# Shaping a minibinder against a MaoC-like protein

The target, a bacterial MaoC-like domain-containing protein: MSLEIDTLNVGDVIPQMTFDKVEQVQLIKYAGASGDFNQIHTVPSYAIEAGLDGTIVHGMLVMGMLGKLVSDWAGVKHVVKYGVSFKNKTIPGDILIAKGEIKKITPTDNGTLVDCKVFIEDSEGDLKVDGKITIKL

The starting binder, 66 residues long: MSEAFKKLMEKFRSSGVSFDVDVEELRKEATDEFKKEAKEIIDKYDQSDENFLFLGVLDLILSESQ

The site centers on a target helix bearing M60, M63, G64 and K68. On one side lies an exposed strand edge, V80 to F86, which pairs with the binder's backbone. On the other is a helix bearing K29, Y30 and A33. All structures and binding changes described here are computed predictions, not experimental observations.

## 1. N51Y and L60M

Binder loop residue N51 rests against target K68, while L60, on the binder's last helix, touches target V76 and V79. The binder bearing N51Y and L60M is predicted to engage the target more tightly than the starting design, so both swaps stay.

M60 keeps the same partners, and Y51 adds target F19 and M65. The ring plausibly covers more nonpolar surface, though neither swap is tested alone.

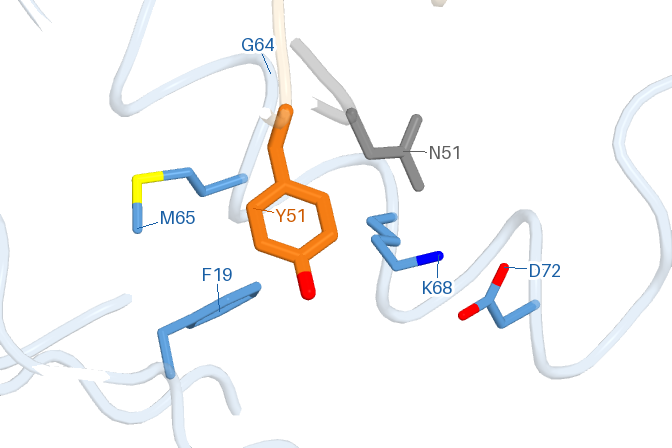
N51Y beside target F19, G64, M65, K68 and D72, with the old side chain gray, the new one orange and target residues blue. Throughout, dashed lines are the polar contacts of just the one model drawn; the discussion ignores those that don't recur across predictions.

## 2. V17G, V21I and G56L

Binder V17 and V21 form backbone hydrogen bonds with target F86 and Y82, and G56 grazes target V76. For this variant, predicted affinity improves, and all three swaps carry forward.

Both backbone bonds survive. I21 reaches target M63, and L56 lies over target G67. Glycine leaves room on a helix surface, which leucine may usefully fill, but the credit belongs to the group.

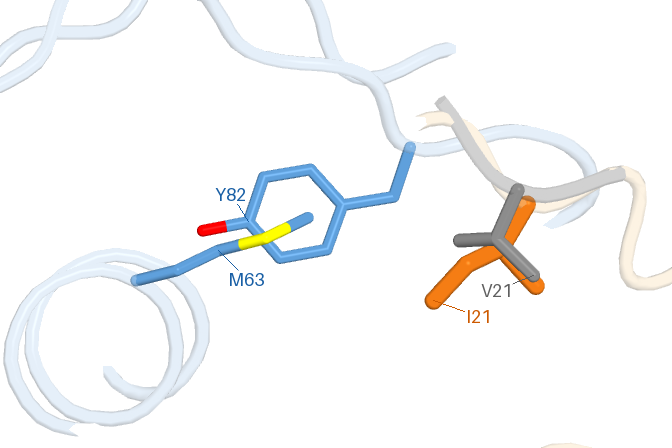
V21I with target M63 and Y82.

## 3. F52K and S65Q

Binder F52 sits against target K29, Y30, A33 and L61, while S65 skims target K77. After F52K and S65Q, the binder shows a large predicted loss in affinity relative to the best design so far. Neither swap is kept.

Q65 hydrogen-bonds to the backbone of target K77, but K52 finds no lasting partner. Trading aromatic packing for a positive charge near target K29 probably costs more than that bond returns.

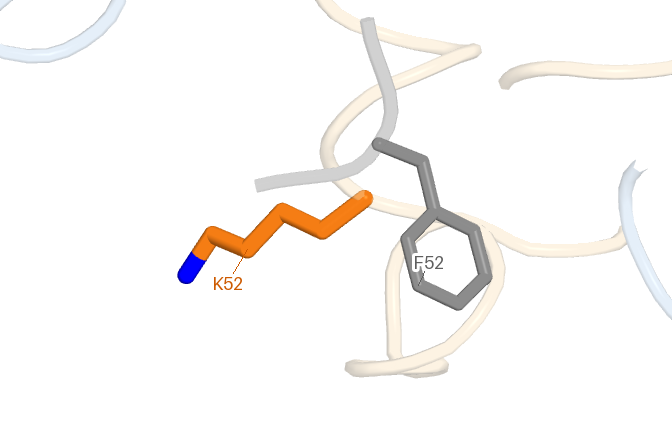
F52K, with the old binder laid onto the new pose and no target residue near enough to draw.

## 4. L53Y and L56Y

Binder L53 contacts target M60, M63 and G64, and L56 covers target G67. Swapping both for tyrosine greatly weakens modelled binding, so the leucines remain.

Y53 shifts to target F19, G64, M65 and K68, while Y56 spans target G67, K68 and S71. Binder E24 loses its backbone bond to target V80. Two bulky rings may be too much for these closely packed helices.

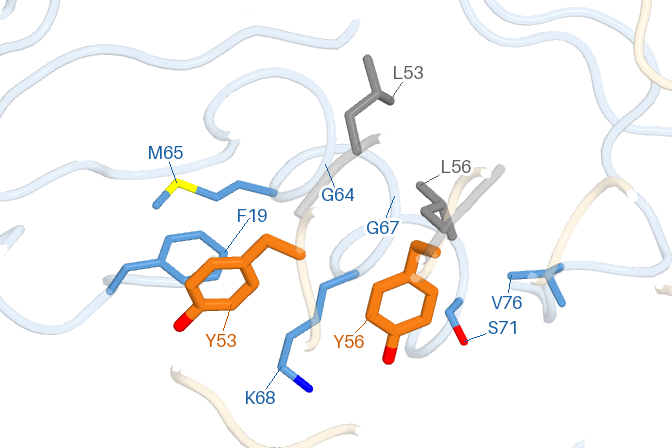
L53Y and L56Y near target F19, G64, M65, G67, K68, S71 and V76, with the old binder overlaid on the new pose.

## 5. G17E, F52V and D59G

Binder G17 bonds to the backbone of target F86, F52 occupies the patch around target Y30, and D59 touches target V76. According to the prediction, this variant binds far worse than the best design so far, and it is dropped.

E17 retains the backbone bond, but V52 touches only target G64, and G59 hardly reaches V76. Losing the ring at 52 is again a suspect, as is putting flexible glycine in a helix.

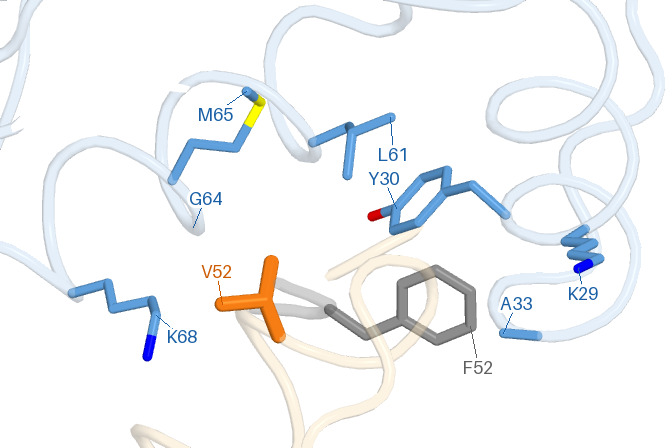
F52V among target K29, Y30, A33, L61, G64, M65 and K68.

## 6. Y51A, F52V and L56I

Binder Y51 contacts target F19, M65 and K68, F52 lies against the target's Y30 patch, and L56 covers target G67. With all three swapped, the binder is expected to engage the target much less tightly, and the design is set aside.

Neither A51 nor V52 holds a contact, and I56 only brushes the target helix. Removing two neighboring rings together probably leaves the loop without an anchor.

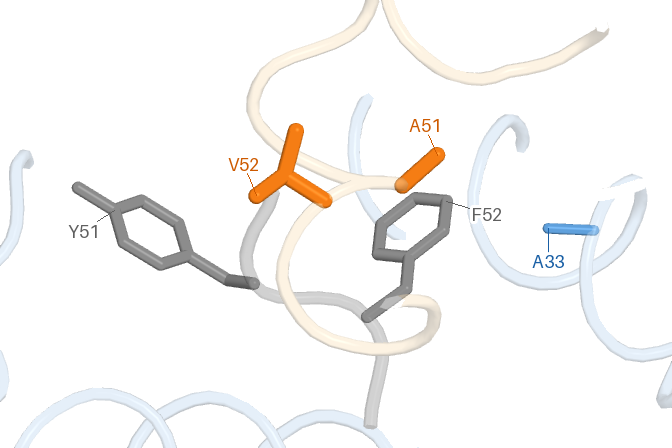
Y51A and F52V near target A33, with the old binder placed on the new pose.

## 7. Q47P and S63A

Binder Q47 has no stable target contact, and S63 leans on target K77. For this pair, computed affinity improves, making it the best design so far.

A63 touches target V76 as well as K77, which suits a small nonpolar side chain. P47 stays off the target. It might stiffen its loop, but the contacts cannot show that.

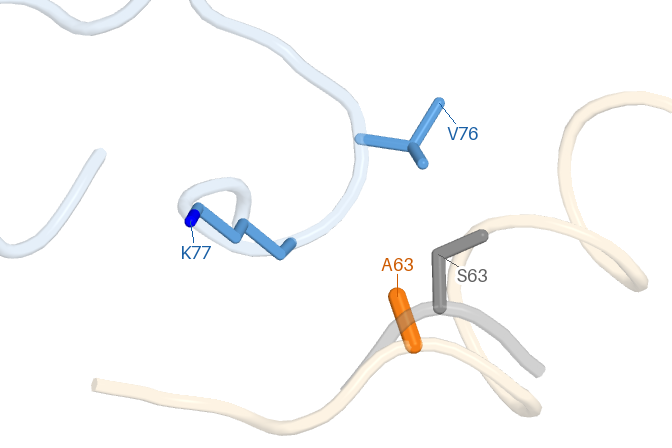
S63A beside target V76 and K77.

## 8. G16M, F19M and F52Y

Binder G16 grazes target F86, binder F19 nestles among target M60, M63 and F86, and F52 meets target Y30, A33 and S34. After these swaps, predicted affinity falls sharply, and none is retained.

M16 makes no lasting contact, and M19 keeps its predecessor's partners. Y52 moves to target K68 and hydrogen-bonds to target S71. That relocation, or poorer filling by methionine at 19, could explain the loss.

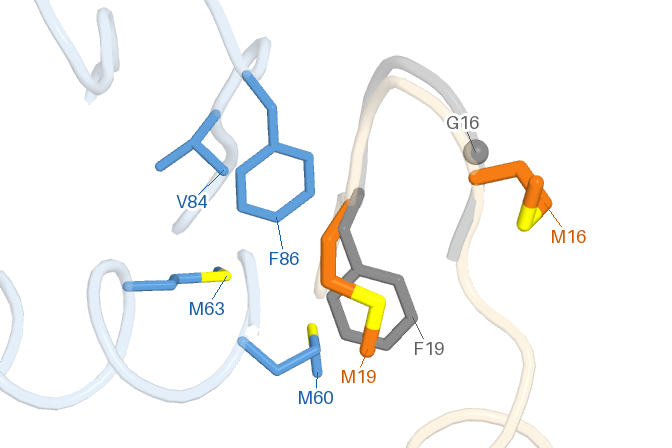
F19M and G16M with target M60, M63, V84 and F86.

## 9. R13N, R27W and A63E

Binder R13 lies against target G35 and D36, R27 hydrogen-bonds to the target backbone at V76, K77 and V79, and A63 touches V76 and K77. Together the swaps severely weaken predicted binding and are discarded.

The complex cannot be placed reliably, so new contacts are unknown. Tryptophan cannot reproduce arginine's fan of hydrogen-bond donors, which is one possible cause.

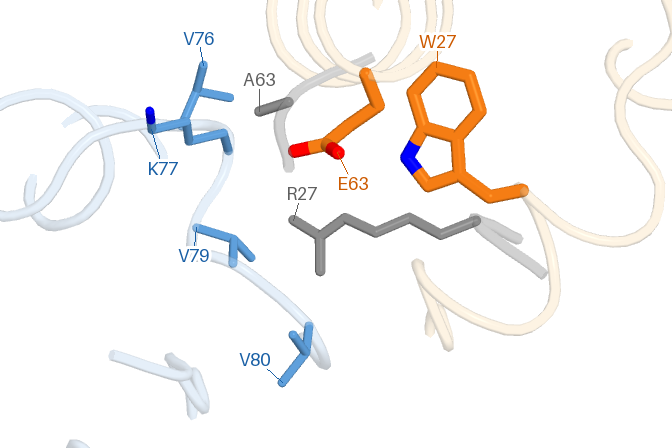
R27W and A63E near target V76, K77, V79 and V80.

## 10. R13Q and E50F

Binder R13 contacts target G35 and D36, and E50 contacts target K29. The variant is predicted to bind about as well as the best design so far, which stays in place.

Q13 makes only glancing contacts, while F50 rests on target K29 and A33. Either both positions tolerate these changes, or a loss and a gain cancel.

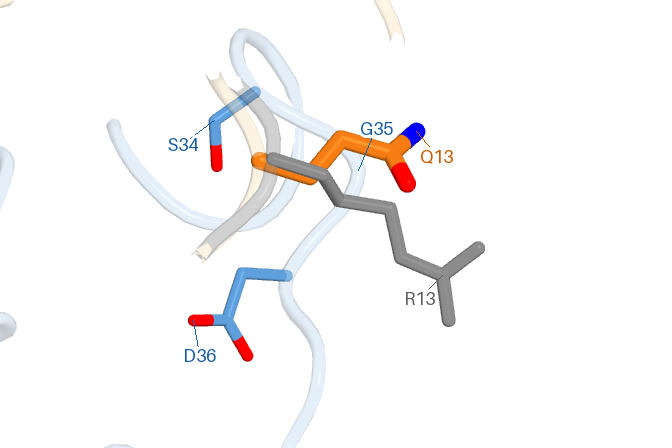
R13Q beside target S34, G35 and D36.

## 11. E50P

Binder E50, which touches target K29, now changes alone. The binder bearing E50P engages the target less tightly in the prediction, so glutamate stays.

P50 contacts target K68 instead, and binder R13, I21 and Y51 each lose some packing. Proline's constrained backbone probably redirects the loop.

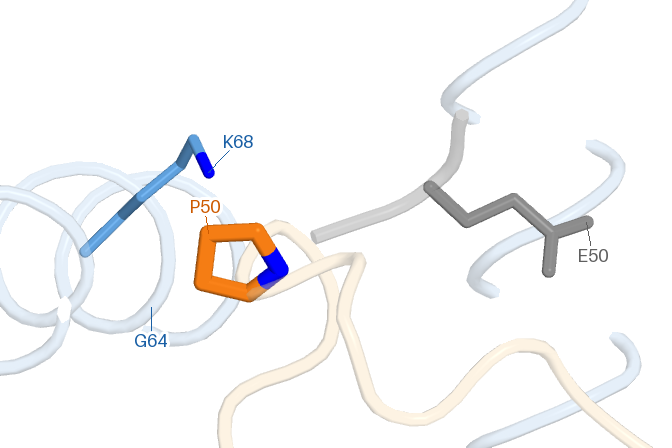
E50P near target G64 and K68, with the old binder superposed on the new pose.

## 12. Y51G and A63S

Binder Y51 now spreads over target F19, L61, G64, M65 and K68, and A63 touches target V76 and K77. For this variant, modelled affinity declines, and both swaps are dropped.

G51 only skims the target helix, and S63 gives up target V76. Lost nonpolar packing at either position could be responsible.

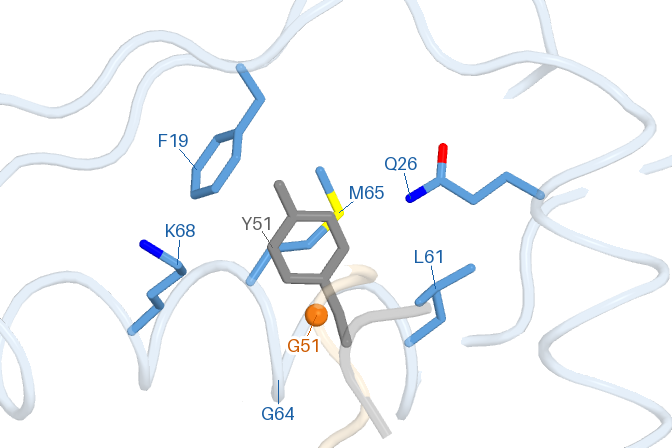
Y51G with target F19, Q26, L61, G64, M65 and K68.

## 13. G17V and D22L

Binder G17 pairs with the backbone of target F86, and D22, on the binder's strand, lies against target K81. After G17V and D22L, a large loss in affinity is predicted, and neither is kept.

No dependable pose emerges. Because earlier designs accommodate V17, suspicion falls on D22L, which removes a negative charge beside the target's lysine.

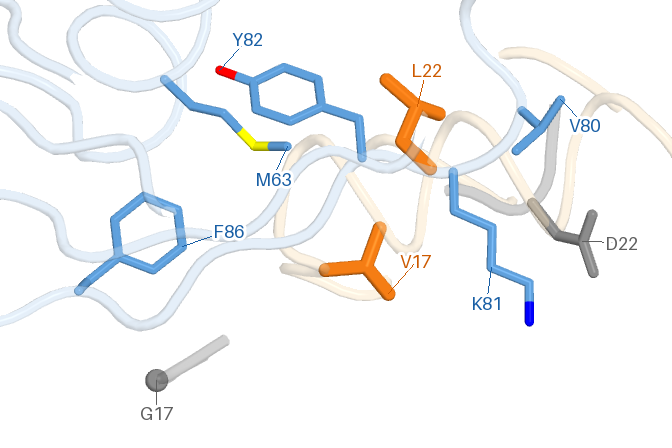
G17V and D22L laid onto the earlier design's pose, near target M63, V80, K81, Y82 and F86.

## 14. F19H and R27A

Binder F19 sits among target M60, M63 and F86, while R27 bonds to the backbone around target V79. These swaps greatly weaken computed binding and are not carried forward.

The pose is too uncertain to read. Histidine brings polarity to a greasy patch, and alanine's side chain cannot donate hydrogen bonds, so either swap might be costly.

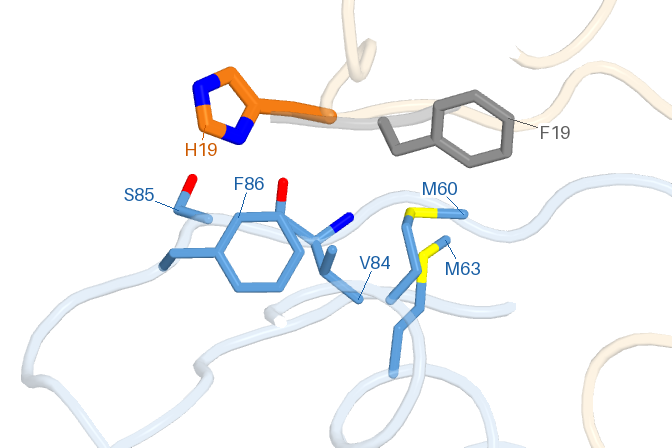
F19H among target M60, M63, V84, S85 and F86.

## 15. Y51N

This swap restores the starting residue where binder Y51 covers target F19, L61, G64, M65 and K68. According to the prediction, the variant binds worse than the best design so far, so it is dropped.

N51 touches only target M65. A polar amide seems a poorer match than the ring for this largely nonpolar surface.

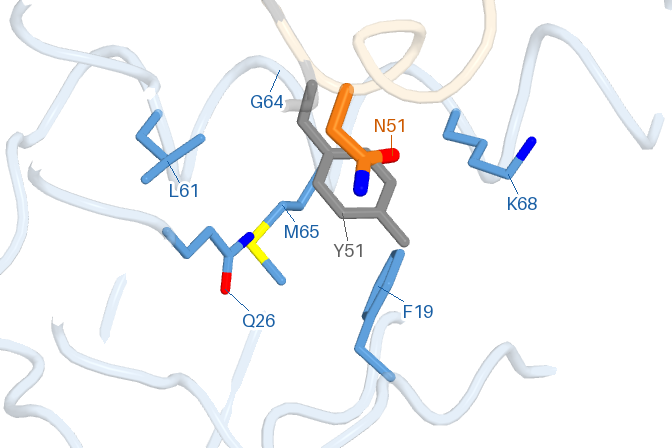
Y51N beside target F19, Q26, L61, G64, M65 and K68.

## 16. D22W and Y51L

Binder D22 touches target K81, and Y51 covers the patch around target M65. The binder bearing D22W and Y51L is predicted to hold the target far less tightly, and it is rejected.

Without a trustworthy pose, contacts offer no explanation. Both designs that replace D22 end this way, hinting that the aspartate matters, although neither isolates it.

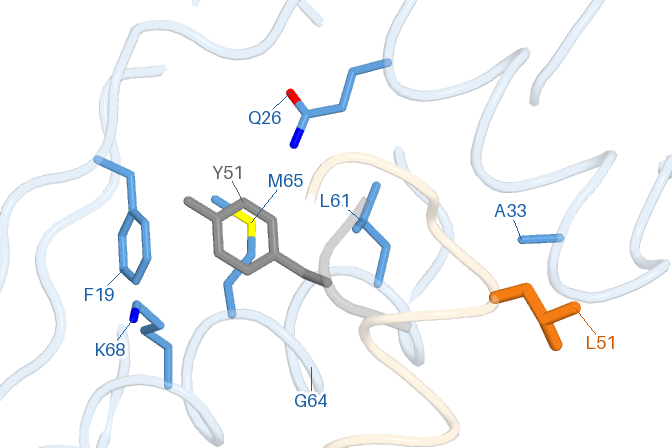
Y51L laid onto the earlier design's pose, with target F19, Q26, A33, L61, G64, M65 and K68.

## 17. Y51A

Binder Y51, against target F19, L61, G64, M65 and K68, becomes alanine with no accompanying swap. Predicted affinity improves, and this becomes the best design so far.

The interface rearranges. A51 moves to target Q26 and K29, while binder L53 occupies much of the tyrosine's former patch. Binder F12 gains a backbone hydrogen bond to target Y30, and binder F19 reaches target Y82. Alanine may favor a seating that flexible glycine and polar asparagine do not. The loss in design 6 thus appears to depend on its other swaps or its earlier background.

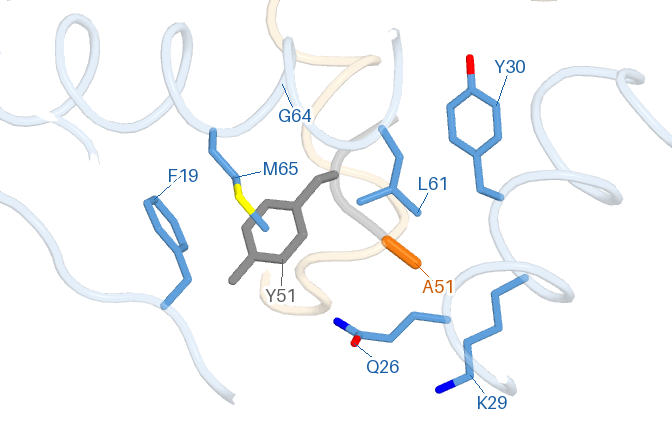
Y51A with target F19, Q26, K29, Y30, L61, G64 and M65.

## 18. A51I

Binder A51 rests on target Q26 and K29. After A51I, the binder shows a large predicted loss in affinity, so alanine stays.

I51 returns to target G64, M65 and K68. Binder F12 loses its bond to target Y30, and binder F19 and I21 lose their packing against target Y82. The branched side chain seems to undo the new seating without matching tyrosine's coverage.

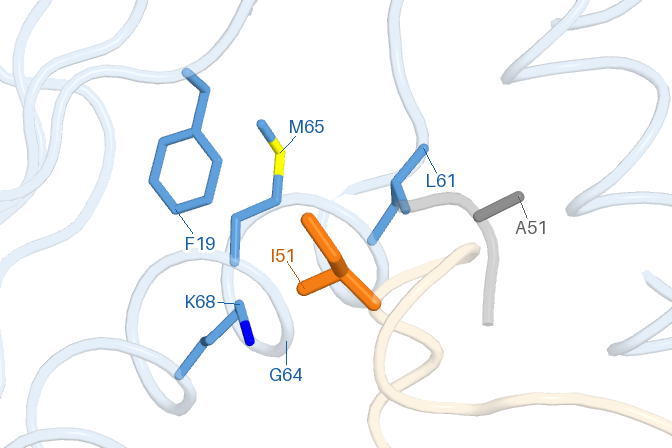
A51I near target F19, L61, G64, M65 and K68, with the old binder laid onto the new pose.

## The resulting binder

Design 17 is the best overall, with a confidently modelled interface and far better predicted binding than the start. It carries V17G, V21I, Q47P, N51A, G56L, L60M and S63A.

Its sequence: MSEAFKKLMEKFRSSGGSFDIDVEELRKEATDEFKKEAKEIIDKYDPSDEAFLFLLVLDMILAESQ

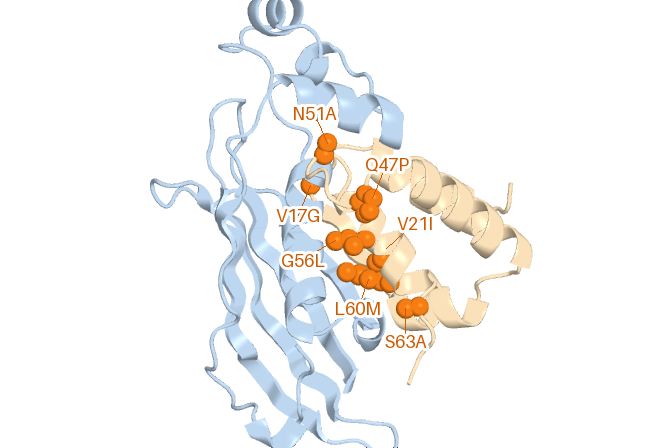
The whole final complex, with the target pale blue, the binder pale orange and side chains that differ from the start as orange spheres.

## What this target wants

The predictions favor a binder that pairs with the target's strand edge, using backbone bonds from positions 17, 19, 21, 23 and 24 to target F86, V84, Y82 and V80. Nonpolar side chains back this up, with binder F19 against target M60, M63 and F86, and binder I21 against target Y82. Binder D22 and the hydrogen-bond donor R27 look worth preserving, though that evidence comes from combined swaps.

Along the target's central helix and out to V76, the favored binder side chains are nonpolar and nonaromatic: L53, L56, M60 and a small A63. In the preceding binder loop, the predictions favor phenylalanine at 52, facing target K29 and A33, and alanine at 51, even though tyrosine there touches more of the target.

They argue against proline at binder position 50, asparagine or isoleucine at 51, and paired tyrosines at 53 and 56. Every design that replaces binder F19, D22, R27 or F52 is predicted to bind far worse, always alongside other swaps, so those are the positions to change most cautiously.